# Changing an Antibody Fv at the Surface of a Head-Tail Connector Protein

The target is a phage gp6-like head-tail connector protein from Bacillota.

Target sequence: MLEEVKDYLRVDGSDDDSQVKGLISAADIYLENAGAVKDYDNNLYKLAVKILVTHWYENRLPVGEVTEEMAFSLRHILLQLKYCYGGDET

Starting antibody Fv, with the heavy chain marked H:, the light chain L:, and each numbered sequentially: VH: QVQLVQSGAEVKKPGSSVKVSCKASGGTLSRYIISWVRQAPGQGLEWMGGIIPILGTTNYAQKFQGRVTITADESTSTAYMELSSLRSEDTAVYYCARNKKDGPNTPDIWGQGTMVTVSS VL: DIQMTQSPSTLSASVGDRVTITCRASRDGFSIYAWYQQKPGKAPKLLIYLADILQSGVPSRFSGSGSGTEFTLTISSLQPDDFATYYCQQVDEDGLVTFGGGTKVEIK

Co-folded model of the target and the binder:
Amino acid sequence: MLEEVKDYLRVDGSDDDSQVKGLISAADIYLENAGAVKDYDNNLYKLAVKILVTHWYENRLPVGEVTEEMAFSLRHILLQLKYCYGGDET
Amino acid sequence: QVQLVQSGAEVKKPGSSVKVSCKASGGTLSRYIISWVRQAPGQGLEWMGGIIPILGTTNYAQKFQGRVTITADESTSTAYMELSSLRSEDTAVYYCARNKKDGPNTPDIWGQGTMVTVSS
Amino acid sequence: DIQMTQSPSTLSASVGDRVTITCRASRDGFSIYAWYQQKPGKAPKLLIYLADILQSGVPSRFSGSGSGTEFTLTISSLQPDDFATYYCQQVDEDGLVTFGGGTKVEIK
Repeated sequence: MLEEVKDYLRVDGSDDDSQVKGLISAADIYLENAGAVKDYDNNLYKLAVKILVTHWYENRLPVGEVTEEMAFSLRHILLQLKYCYGGDET
Repeated sequence: QVQLVQSGAEVKKPGSSVKVSCKASGGTLSRYIISWVRQAPGQGLEWMGGIIPILGTTNYAQKFQGRVTITADESTSTAYMELSSLRSEDTAVYYCARNKKDGPNTPDIWGQGTMVTVSS
Repeated sequence: DIQMTQSPSTLSASVGDRVTITCRASRDGFSIYAWYQQKPGKAPKLLIYLADILQSGVPSRFSGSGSGTEFTLTISSLQPDDFATYYCQQVDEDGLVTFGGGTKVEIK
């Protein structure tokens, strides 16, 4: 996950690895608290993590703080992650 | 394998309404976004809206807001799209689609399409 | 709202050609691209989603790429089965879907 997020941020090298790992963990906590299931095999879940980490990394916000604009941008993804995950396929 | 089977072709007069059904066989709709997309003869694809059946939550394209109603019946695994105040430019093939779970609002499994003809 | 243009609208090509189709959004908002193939009288078929992820069962000669406001579908070596119309799709911040105008790939 670290390398995928670094690619999304367009960050080279390892100087920020500790910071980015911490932001990934904060994103997982935020998404789980919002009702998503953590799943690094789910490409939509990974996109949500990348969006959150980018938000905190580029805007230097307190970790875990989600602006009203970011919450709005995530809401349709979160509805899908929460309510369209799993279910009775078989 | 999952199939989406749509209701048959319809011929309608201007000003009337049409309701198209979309039934899942071999699978479920309840935890998927179900999309409705239309295509006028010789034209491109046009997304109309979608529903999350387990919630009943809908989202409509601006162009169709006020004329389209999308519903779902979980007990029969069937989604519906109703378009009111029909005009000749509403003549199109109407598709339902079940969206991918790991992609944002991405139609994946499509019904066969329903031709709706609006003629005076 | 995000505006989309797909180009070219029509493309003539021979079997074995490399084909490139482009979609451009008016801004870099929350645009997330998918690509569809459609043959006459048939429903569309998903080829690529999230800009570059190949749908299961789709031949590897199809690939997606791009970033920001420009995204491309590439067919590395056109096959007879690939003569069809292709559509891009994006999703905006409100979860609204827009399709591109389409690209018809025809036999030269």

The structures and binding effects described here were all computed; none was measured.

## Trial 1: H:D102Y/L:Y49S

Consider H:D102Y/L:Y49S. Relative to the parent, here the starting design, the predicted affinity for the target was greatly lowered. In the parent, H:Asp102 in CDR-H3 hydrogen-bonded to target Asn43, paired backbone to backbone with Leu44 and lay against Asn42. L:Tyr49, a framework residue, also hydrogen-bonded to Asn43. The mutant could not be placed reliably, so its new contacts are unknown. Losing the small, charged aspartate probably hurt, but the two mutations were not separated. The parent was kept.

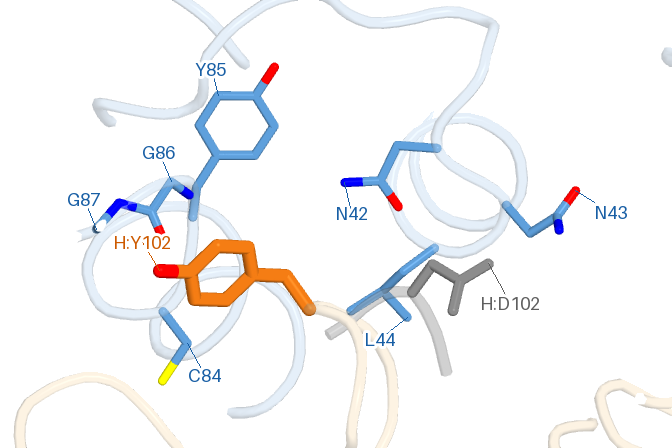
H:D102Y laid onto the parent's pose near target Asn42, Asn43 and Leu44, with the old side chain gray, the new one orange and target residues blue. Here and below, any dashes link polar atoms that lie close in one sampled model; a bond that most other predictions lack is treated as absent in the text.

## Trial 2: H:R31N/H:I52K

Mutant: H:R31N/H:I52K; predicted classification: strongly affinity-reducing. H:Arg31 in CDR-H1 had hydrogen-bonded through its side chain to the backbone of target Tyr83 and rested on Cys84. H:Ile52 in CDR-H2 also sat against Cys84. No dependable pose emerged for the mutant. Asparagine is shorter than arginine, and lysine puts a charge where a greasy side chain had been; either change may have contributed. Neither was carried forward.

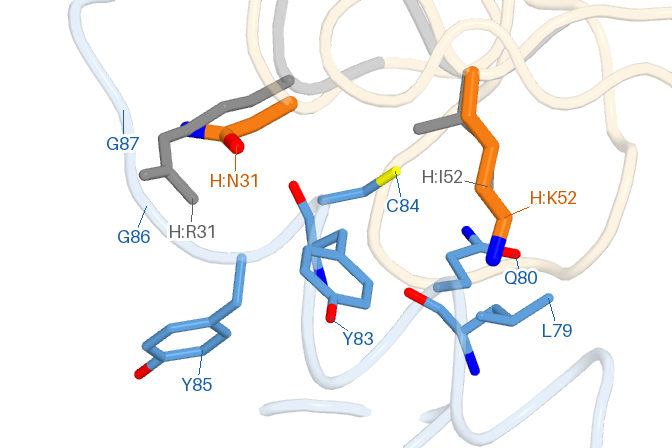
H:R31N and H:I52K laid onto the parent's pose beside target Tyr83 and Cys84.

## Trial 3: H:I54V/H:G103D

The H:I54V/H:G103D variant's binding to the target was predicted to underperform the parent by a wide margin. H:Ile54 in CDR-H2 had only grazed target Tyr83. H:Gly103 in CDR-H3 mattered more on paper, since its backbone hydrogen-bonded to Gln80. The model gave no trustworthy placement for the mutant. Aspartate brings both bulk and charge to a spot that had no side chain, which is the likelier problem, though the pair was tested only together. The parent stood.

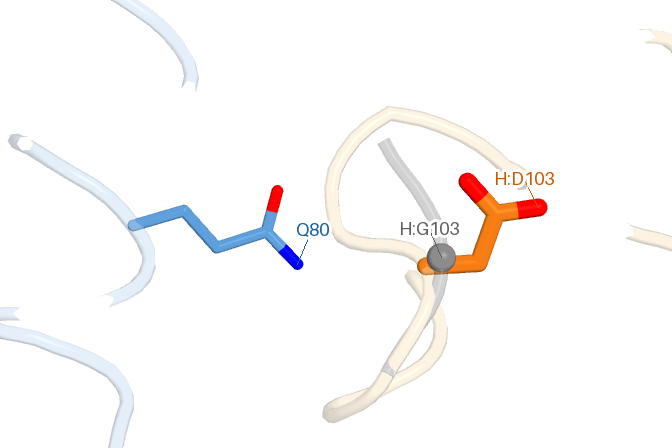
H:G103D laid onto the parent's pose at target Gln80.

## Trial 4: H:R98I/L:L50H/L:I53D/L:G95S

Where H:R98I/L:L50H/L:I53D/L:G95S was made, this binder's predicted affinity slipped badly. L:Leu50 and L:Ile53, both in CDR-L2, had rested against target Asn43. H:Arg98 in CDR-H3 had no steady target contact, and L:Gly95 in CDR-L3 only brushed His76. The mutant's pose was unreliable. Swapping two greasy CDR-L2 side chains for polar or charged ones may have weakened that patch, but four mutations came together and none can be blamed alone. All were dropped.

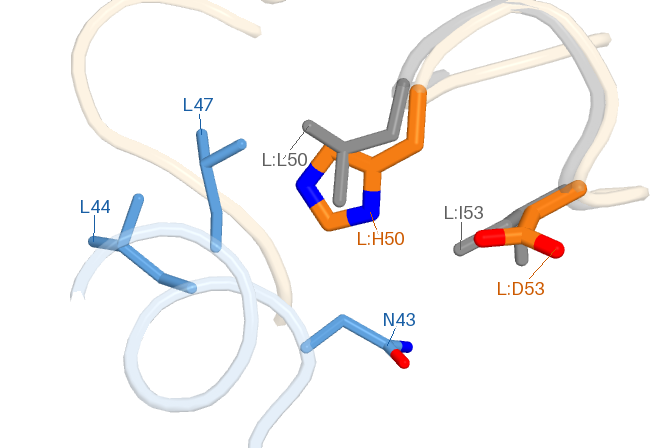
L:L50H and L:I53D laid onto the parent's pose around target Asn43, Leu44 and Leu47.

## Trial 5: H:I33V/H:L55R

Consider H:I33V/H:L55R. Relative to the parent, the affinity of this binder for the target was predicted to be greatly lowered. H:Ile33 in CDR-H1 had packed against target Gln80, and H:Leu55 in CDR-H2 against Tyr83. The model could not settle the mutant in place. Valine is only slightly smaller than isoleucine, whereas arginine replaces a greasy contact with a long, charged side chain, so H:L55R looks the more disruptive. That remains an inference. The parent was unchanged.

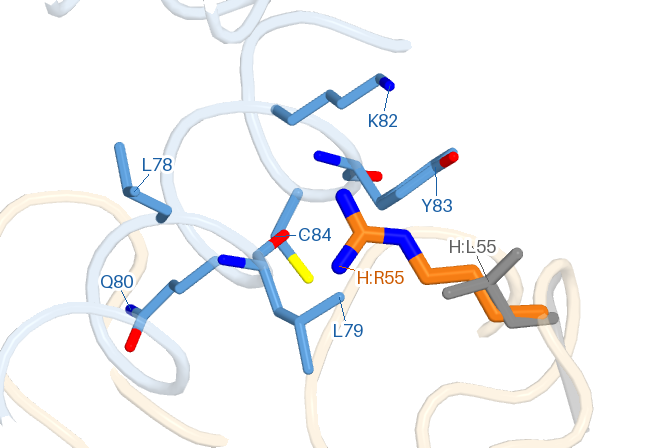
H:L55R laid onto the parent's pose beside target Tyr83.

## Trial 6: H:R31N/H:L55R/H:G103S/L:F30L

Mutant: H:R31N/H:L55R/H:G103S/L:F30L; predicted classification: strongly affinity-reducing. Three of these positions had been altered before: H:Arg31 held Tyr83 and Cys84 of the target, H:Leu55 covered Tyr83, and the backbone of H:Gly103 bonded to Gln80. The newcomer, L:Phe30 in CDR-L1, had packed on Ile51, Ser73 and Ile77. Again there was no credible pose. Leucine is greasy but lacks the broad aromatic ring, a possible cost, yet this combination cannot isolate it. Nothing was carried forward.

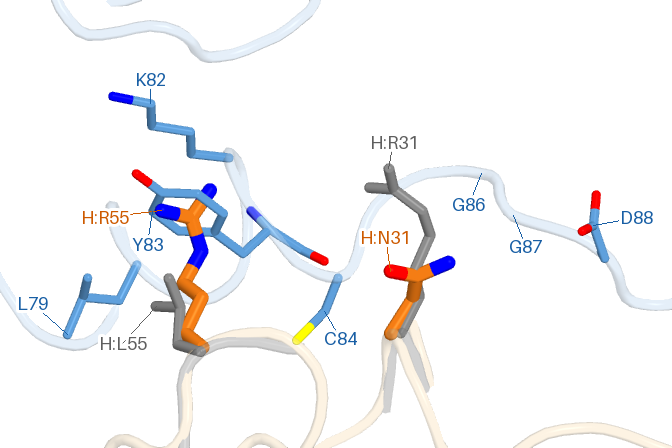
H:R31N and H:L55R laid onto the parent's pose near target Tyr83 and Cys84.

## Trial 7: H:I52A/H:L55V/H:R98Y/H:D102G

The H:I52A/H:L55V/H:R98Y/H:D102G variant's binding to the target was predicted to underperform the parent by far. H:Ile52 and H:Leu55 had lain against target Cys84 and Tyr83, while H:Asp102 had engaged Asn42, Asn43 and Leu44. H:Arg98 had no lasting contact. The mutant's placement was not dependable. Alanine and valine fill less space, and glycine removes the aspartate side chain altogether, so lost contact is a plausible shared cause. The parent was retained.

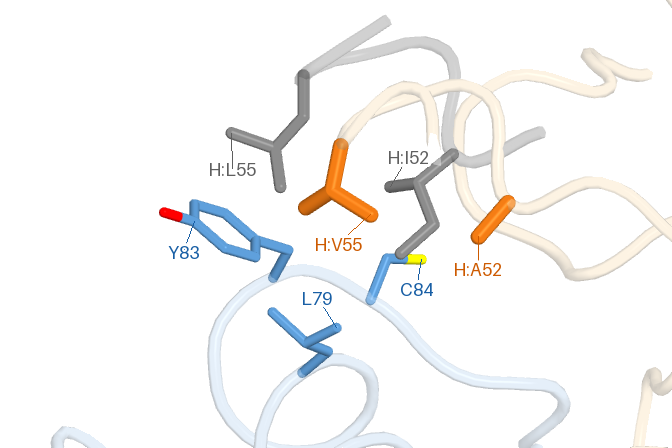
H:I52A and H:L55V near target Leu79, Tyr83 and Cys84.

## Trial 8: H:K101R/H:D102L/H:N105D/L:L50V

Where H:K101R/H:D102L/H:N105D/L:L50V was made, this binder's predicted affinity fell sharply. H:Lys101 had bonded through its backbone to target Gln80 and through its side chain to the backbone of Gly86, while resting on Cys84. H:Asp102 served Asn43, the backbone of H:Asn105 reached Gln80, and L:Leu50 touched Asn43. The model offered no firm pose. Leucine cannot replace aspartate's side-chain hydrogen bonding, a reasonable suspect among four mutations. None was kept.

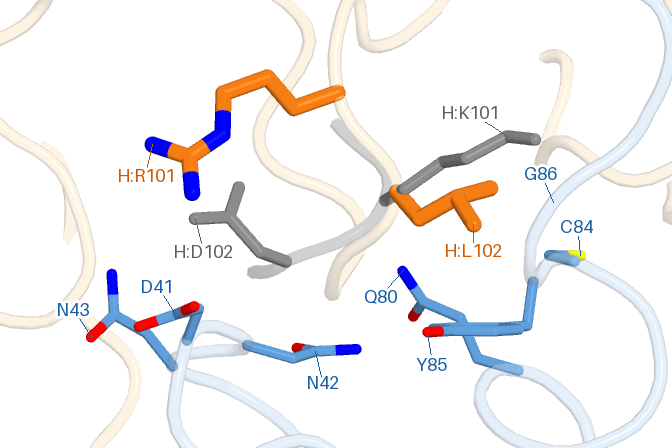
H:K101R and H:D102L laid onto the parent's pose near target Asn43, Cys84 and Gly86.

## Trial 9: H:I54T/H:K101H

Consider H:I54T/H:K101H. Relative to the parent, the affinity of this binder for the target was predicted to be raised. H:Thr54 still only skimmed target Tyr83, as isoleucine had. H:His101 lost lysine's bonds to Gln80 and Gly86 and kept just a light touch on Cys84. Nearby, H:Tyr32 gained packing on Gly87 and a bond to the backbone of Asp88, which the backbone of H:Thr28 also reached. These gains may have offset the losses, but the contacts do not settle why the pair improved. Both mutations joined the new parent.

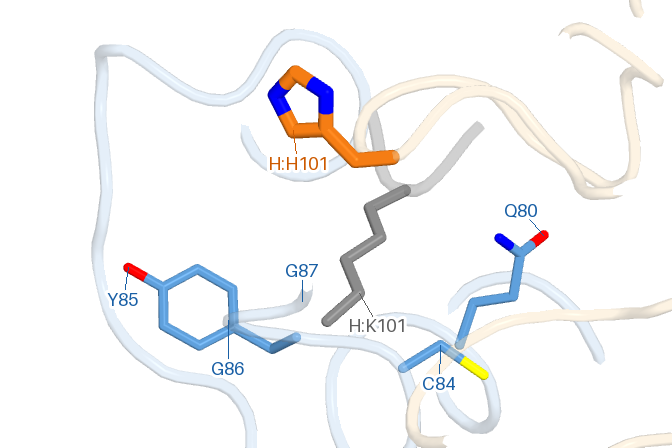
H:K101H near target Gln80, Cys84 and Gly86.

## Trial 10: H:Y32F/H:H101K/H:P104A/L:D92A

Mutant: H:Y32F/H:H101K/H:P104A/L:D92A; predicted classification: affinity-enhancing. Lysine returned at 101, recovering its bonds to target Gln80 and the Gly86 backbone and adding a salt bridge with Glu89. H:Phe32 gave up tyrosine's bond to the Asp88 backbone for light contacts with Cys84, Asp88 and Glu89. H:Ala104 touched Leu44 less firmly than proline had, and L:Ala92 grazed His76. Opposite charges at H:Lys101 and Glu89 offer one likely reason for the gain, though the mutations were not separated. All of them were carried forward.

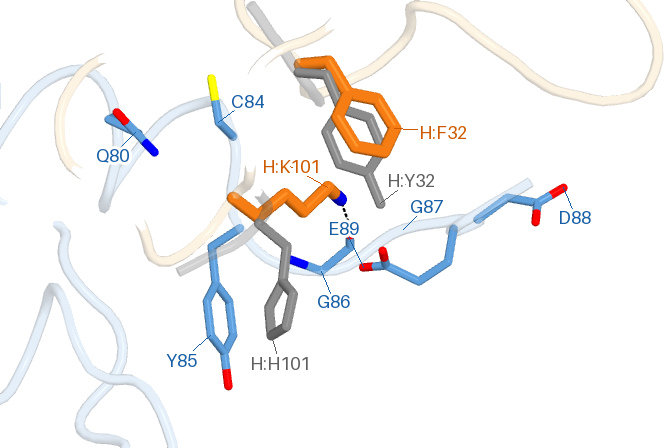
H:H101K and H:Y32F near target Gly86, Asp88 and Glu89.

## Trial 11: H:L55R/L:I53F

The H:L55R/L:I53F variant's binding to the target was predicted to underperform the parent severely. H:Leu55 had been packed against target Tyr83, and L:Ile53 against Asn43. No reliable pose was found. Arginine again put charge in place of a greasy contact, while phenylalanine stayed greasy but grew larger. The first change seems the likelier fault, although the pair does not prove it. The parent from the previous trial remained.

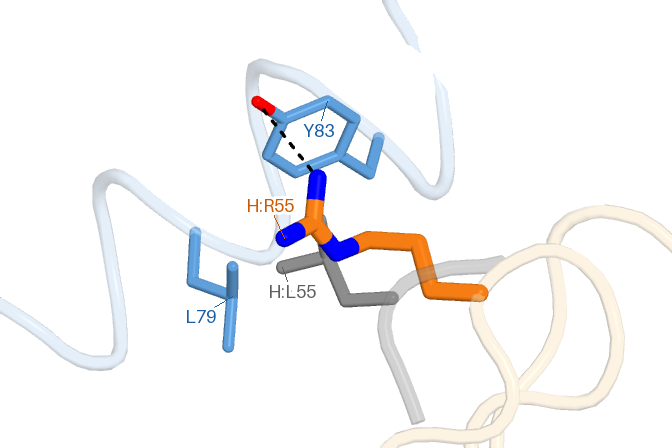
H:L55R beside target Leu79 and Tyr83.

## Trial 12: H:K101R/L:G29N

Where H:K101R/L:G29N was made, this binder's predicted affinity climbed. H:Arg101 kept the backbone bond to target Gln80 and the side-chain bond to the Gly86 backbone. It still lay on Cys84 and Glu89 and added Tyr85, though the salt bridge with Glu89 was no longer seen. L:Asn29 in CDR-L1 lightly touched Ser73 and His76, where glycine had made no steady contact. Arginine's larger, still positive side chain may explain the broader contact. Both mutations entered the parent.

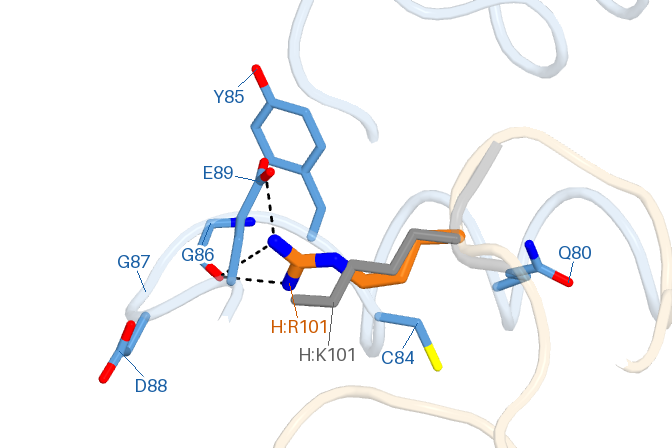
H:K101R near target Cys84, Tyr85, Gly86 and Glu89.

## Trial 13: H:G26V/H:G103R

Consider H:G26V/H:G103R. Relative to the parent, the affinity of this binder for the target was predicted to be greatly lowered. H:Val26 lost glycine's faint touch on target Thr90. H:Arg103 lost the backbone bond to Gln80, leaving only glancing contact there and at Leu44. Around it, H:Asp102 and L:Tyr49 both lost their hydrogen bonds to Asn43. Arginine's bulk at a glycine position probably disturbed this cluster, but H:G26V was present too. Both were discarded.

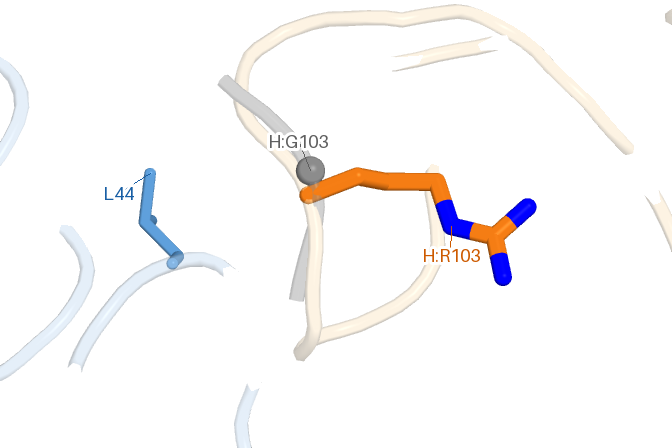
H:G103R near target Leu44.

## Trial 14: H:G27Y/H:R31Q

Mutant: H:G27Y/H:R31Q; predicted classification: affinity-reducing. H:Tyr27 lost glycine's slight contact with target Thr90. H:Gln31 gave up Cys84 but gained packing on Gly87 and a bond to its backbone. Elsewhere, H:Val2 and the backbone of H:Thr28 let go of Thr90, and H:Phe32 left Glu89, while H:Ile52 picked up Leu79. A bulky tyrosine may have shifted the CDR-H1 edge, outweighing the new glutamine contacts. The parent was kept.

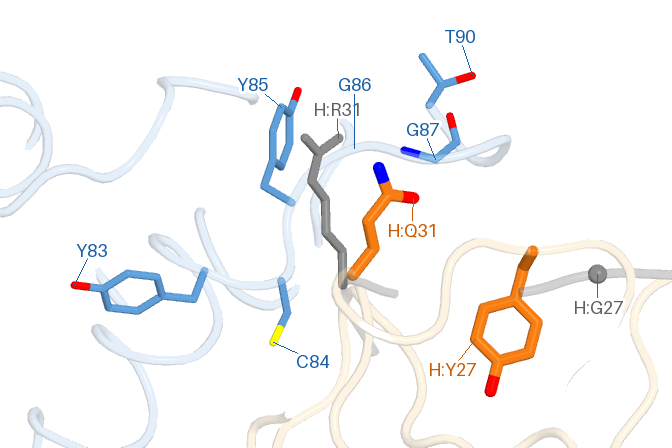
H:R31Q and H:G27Y near target Cys84, Gly87 and Thr90.

## Trial 15: H:G27Q/H:T54I/H:A104Y/L:I32G

The H:G27Q/H:T54I/H:A104Y/L:I32G variant's binding to the target was predicted to underperform the parent by a large margin. H:Tyr104 actually packed more fully, on target Leu44, His76 and Ile77, and H:Ile54 regained a light touch on Tyr83. But L:Gly32 lost isoleucine's contact with Leu47, H:Gln27 lost Thr90, and H:Thr28, H:Arg31 and H:Phe32 lost theirs with Thr90, Cys84 and Glu89. Removing a greasy side chain facing Leu47 is one plausible cost among several. No mutation was retained.

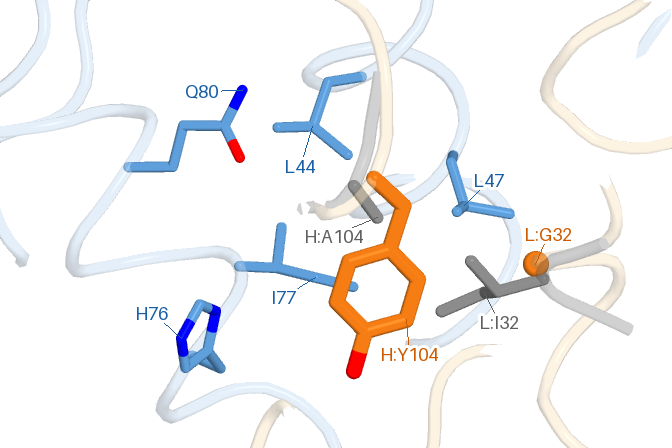
H:A104Y and L:I32G near target Leu44, Leu47, His76 and Ile77.

## Trial 16: L:Y49M/L:D94G

Where L:Y49M/L:D94G was made, this binder's predicted affinity slipped. L:Met49 packed on target Asn43 but could not keep tyrosine's hydrogen bond to it. L:Gly94 in CDR-L3 lost aspartate's packing on Phe72 and merely brushed His76. The backbone bonds from H:Lys100 and H:Arg101 to Gln80 also disappeared, while H:Arg98 gained one to the Glu89 backbone. Trading a polar partner for a greasy one at Asn43 may have contributed. The parent stayed.

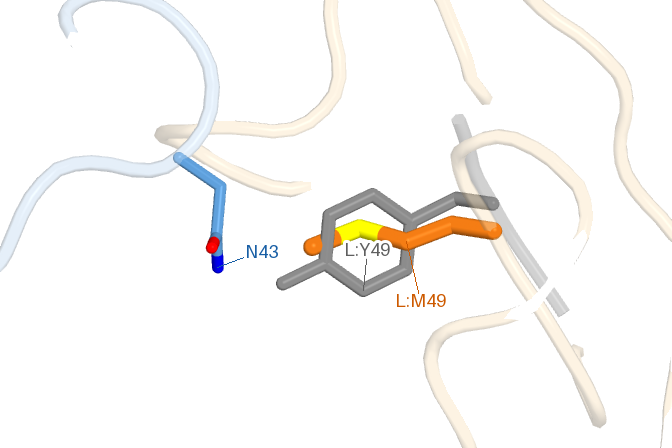
L:Y49M at target Asn43.

## Trial 17: H:T28F/L:F30Q

Consider H:T28F/L:F30Q. Relative to the parent, the affinity of this binder for the target was predicted to be lowered. H:Phe28 kept the backbone pairing with target Thr90 and added packing on Asp88. L:Gln30 held Ile51 but lost Met70 and Ser73, and H:Asp102 lost its contact with Asn42. Polar glutamine is a poorer match than phenylalanine for this largely greasy patch, a likely though unisolated cause. Neither mutation was adopted.

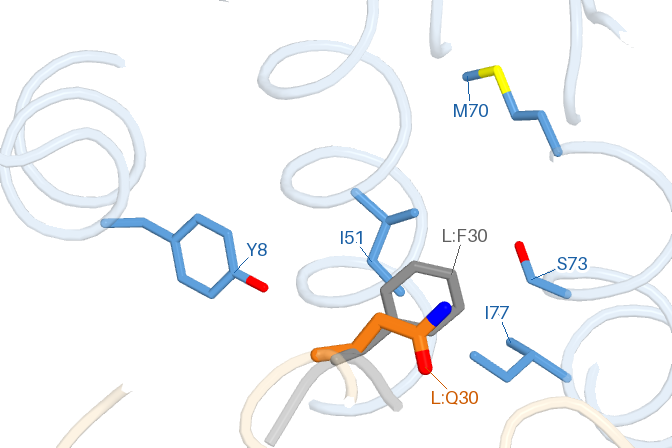
L:F30Q near target Ile51, Met70 and Ser73.

## The final design

The overall best was the parent formed in Trial 12, predicted to bind far better than the starting design. It carries H:Y32F, H:I54T, H:K101R, H:P104A, L:G29N and L:D92A.

Final sequence: VH: QVQLVQSGAEVKKPGSSVKVSCKASGGTLSRFIISWVRQAPGQGLEWMGGIIPTLGTTNYAQKFQGRVTITADESTSTAYMELSSLRSEDTAVYYCARNKRDGANTPDIWGQGTMVTVSS VL: DIQMTQSPSTLSASVGDRVTITCRASRDNFSIYAWYQQKPGKAPKLLIYLADILQSGVPSRFSGSGSGTEFTLTISSLQPDDFATYYCQQVAEDGLVTFGGGTKVEIK

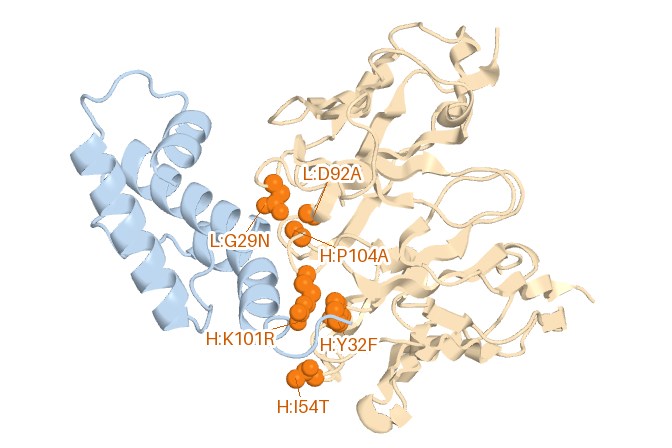
The whole final complex, with the target pale blue, the binder pale orange and the side chains that differ from the start shown as orange spheres.

## What this target wants from a binder

The predictions favor a long, positive side chain at H:101, reaching the target's tail around Cys84, Gly86 and Glu89. Arginine appeared in both a failed combination and the best design, so its neighbors matter.

Beside it, they favor aspartate at H:102 for Asn43 and glycine at H:103, whose backbone meets Gln80. Every replacement tried at either position came with a large predicted loss, though always in company.

At H:55, leucine suits Tyr83; arginine and valine both appeared only in losing combinations. On the light chain, the predictions favor aromatic L:Phe30 over Ile51 and Met70, greasy L:Ile32 against Leu47, and L:Tyr49 for its hydrogen bond to Asn43. Greasy L:Leu50 and L:Ile53 support the same asparagine.

What to avoid, with the doubt that combined mutations leave, is charge in the greasy contacts, bulk at H:Gly103, and changes to H:Arg31 or H:Gly27 that accompany a loosened grip on the tail. New contacts alone are no guarantee: several losing variants gained some while giving up others.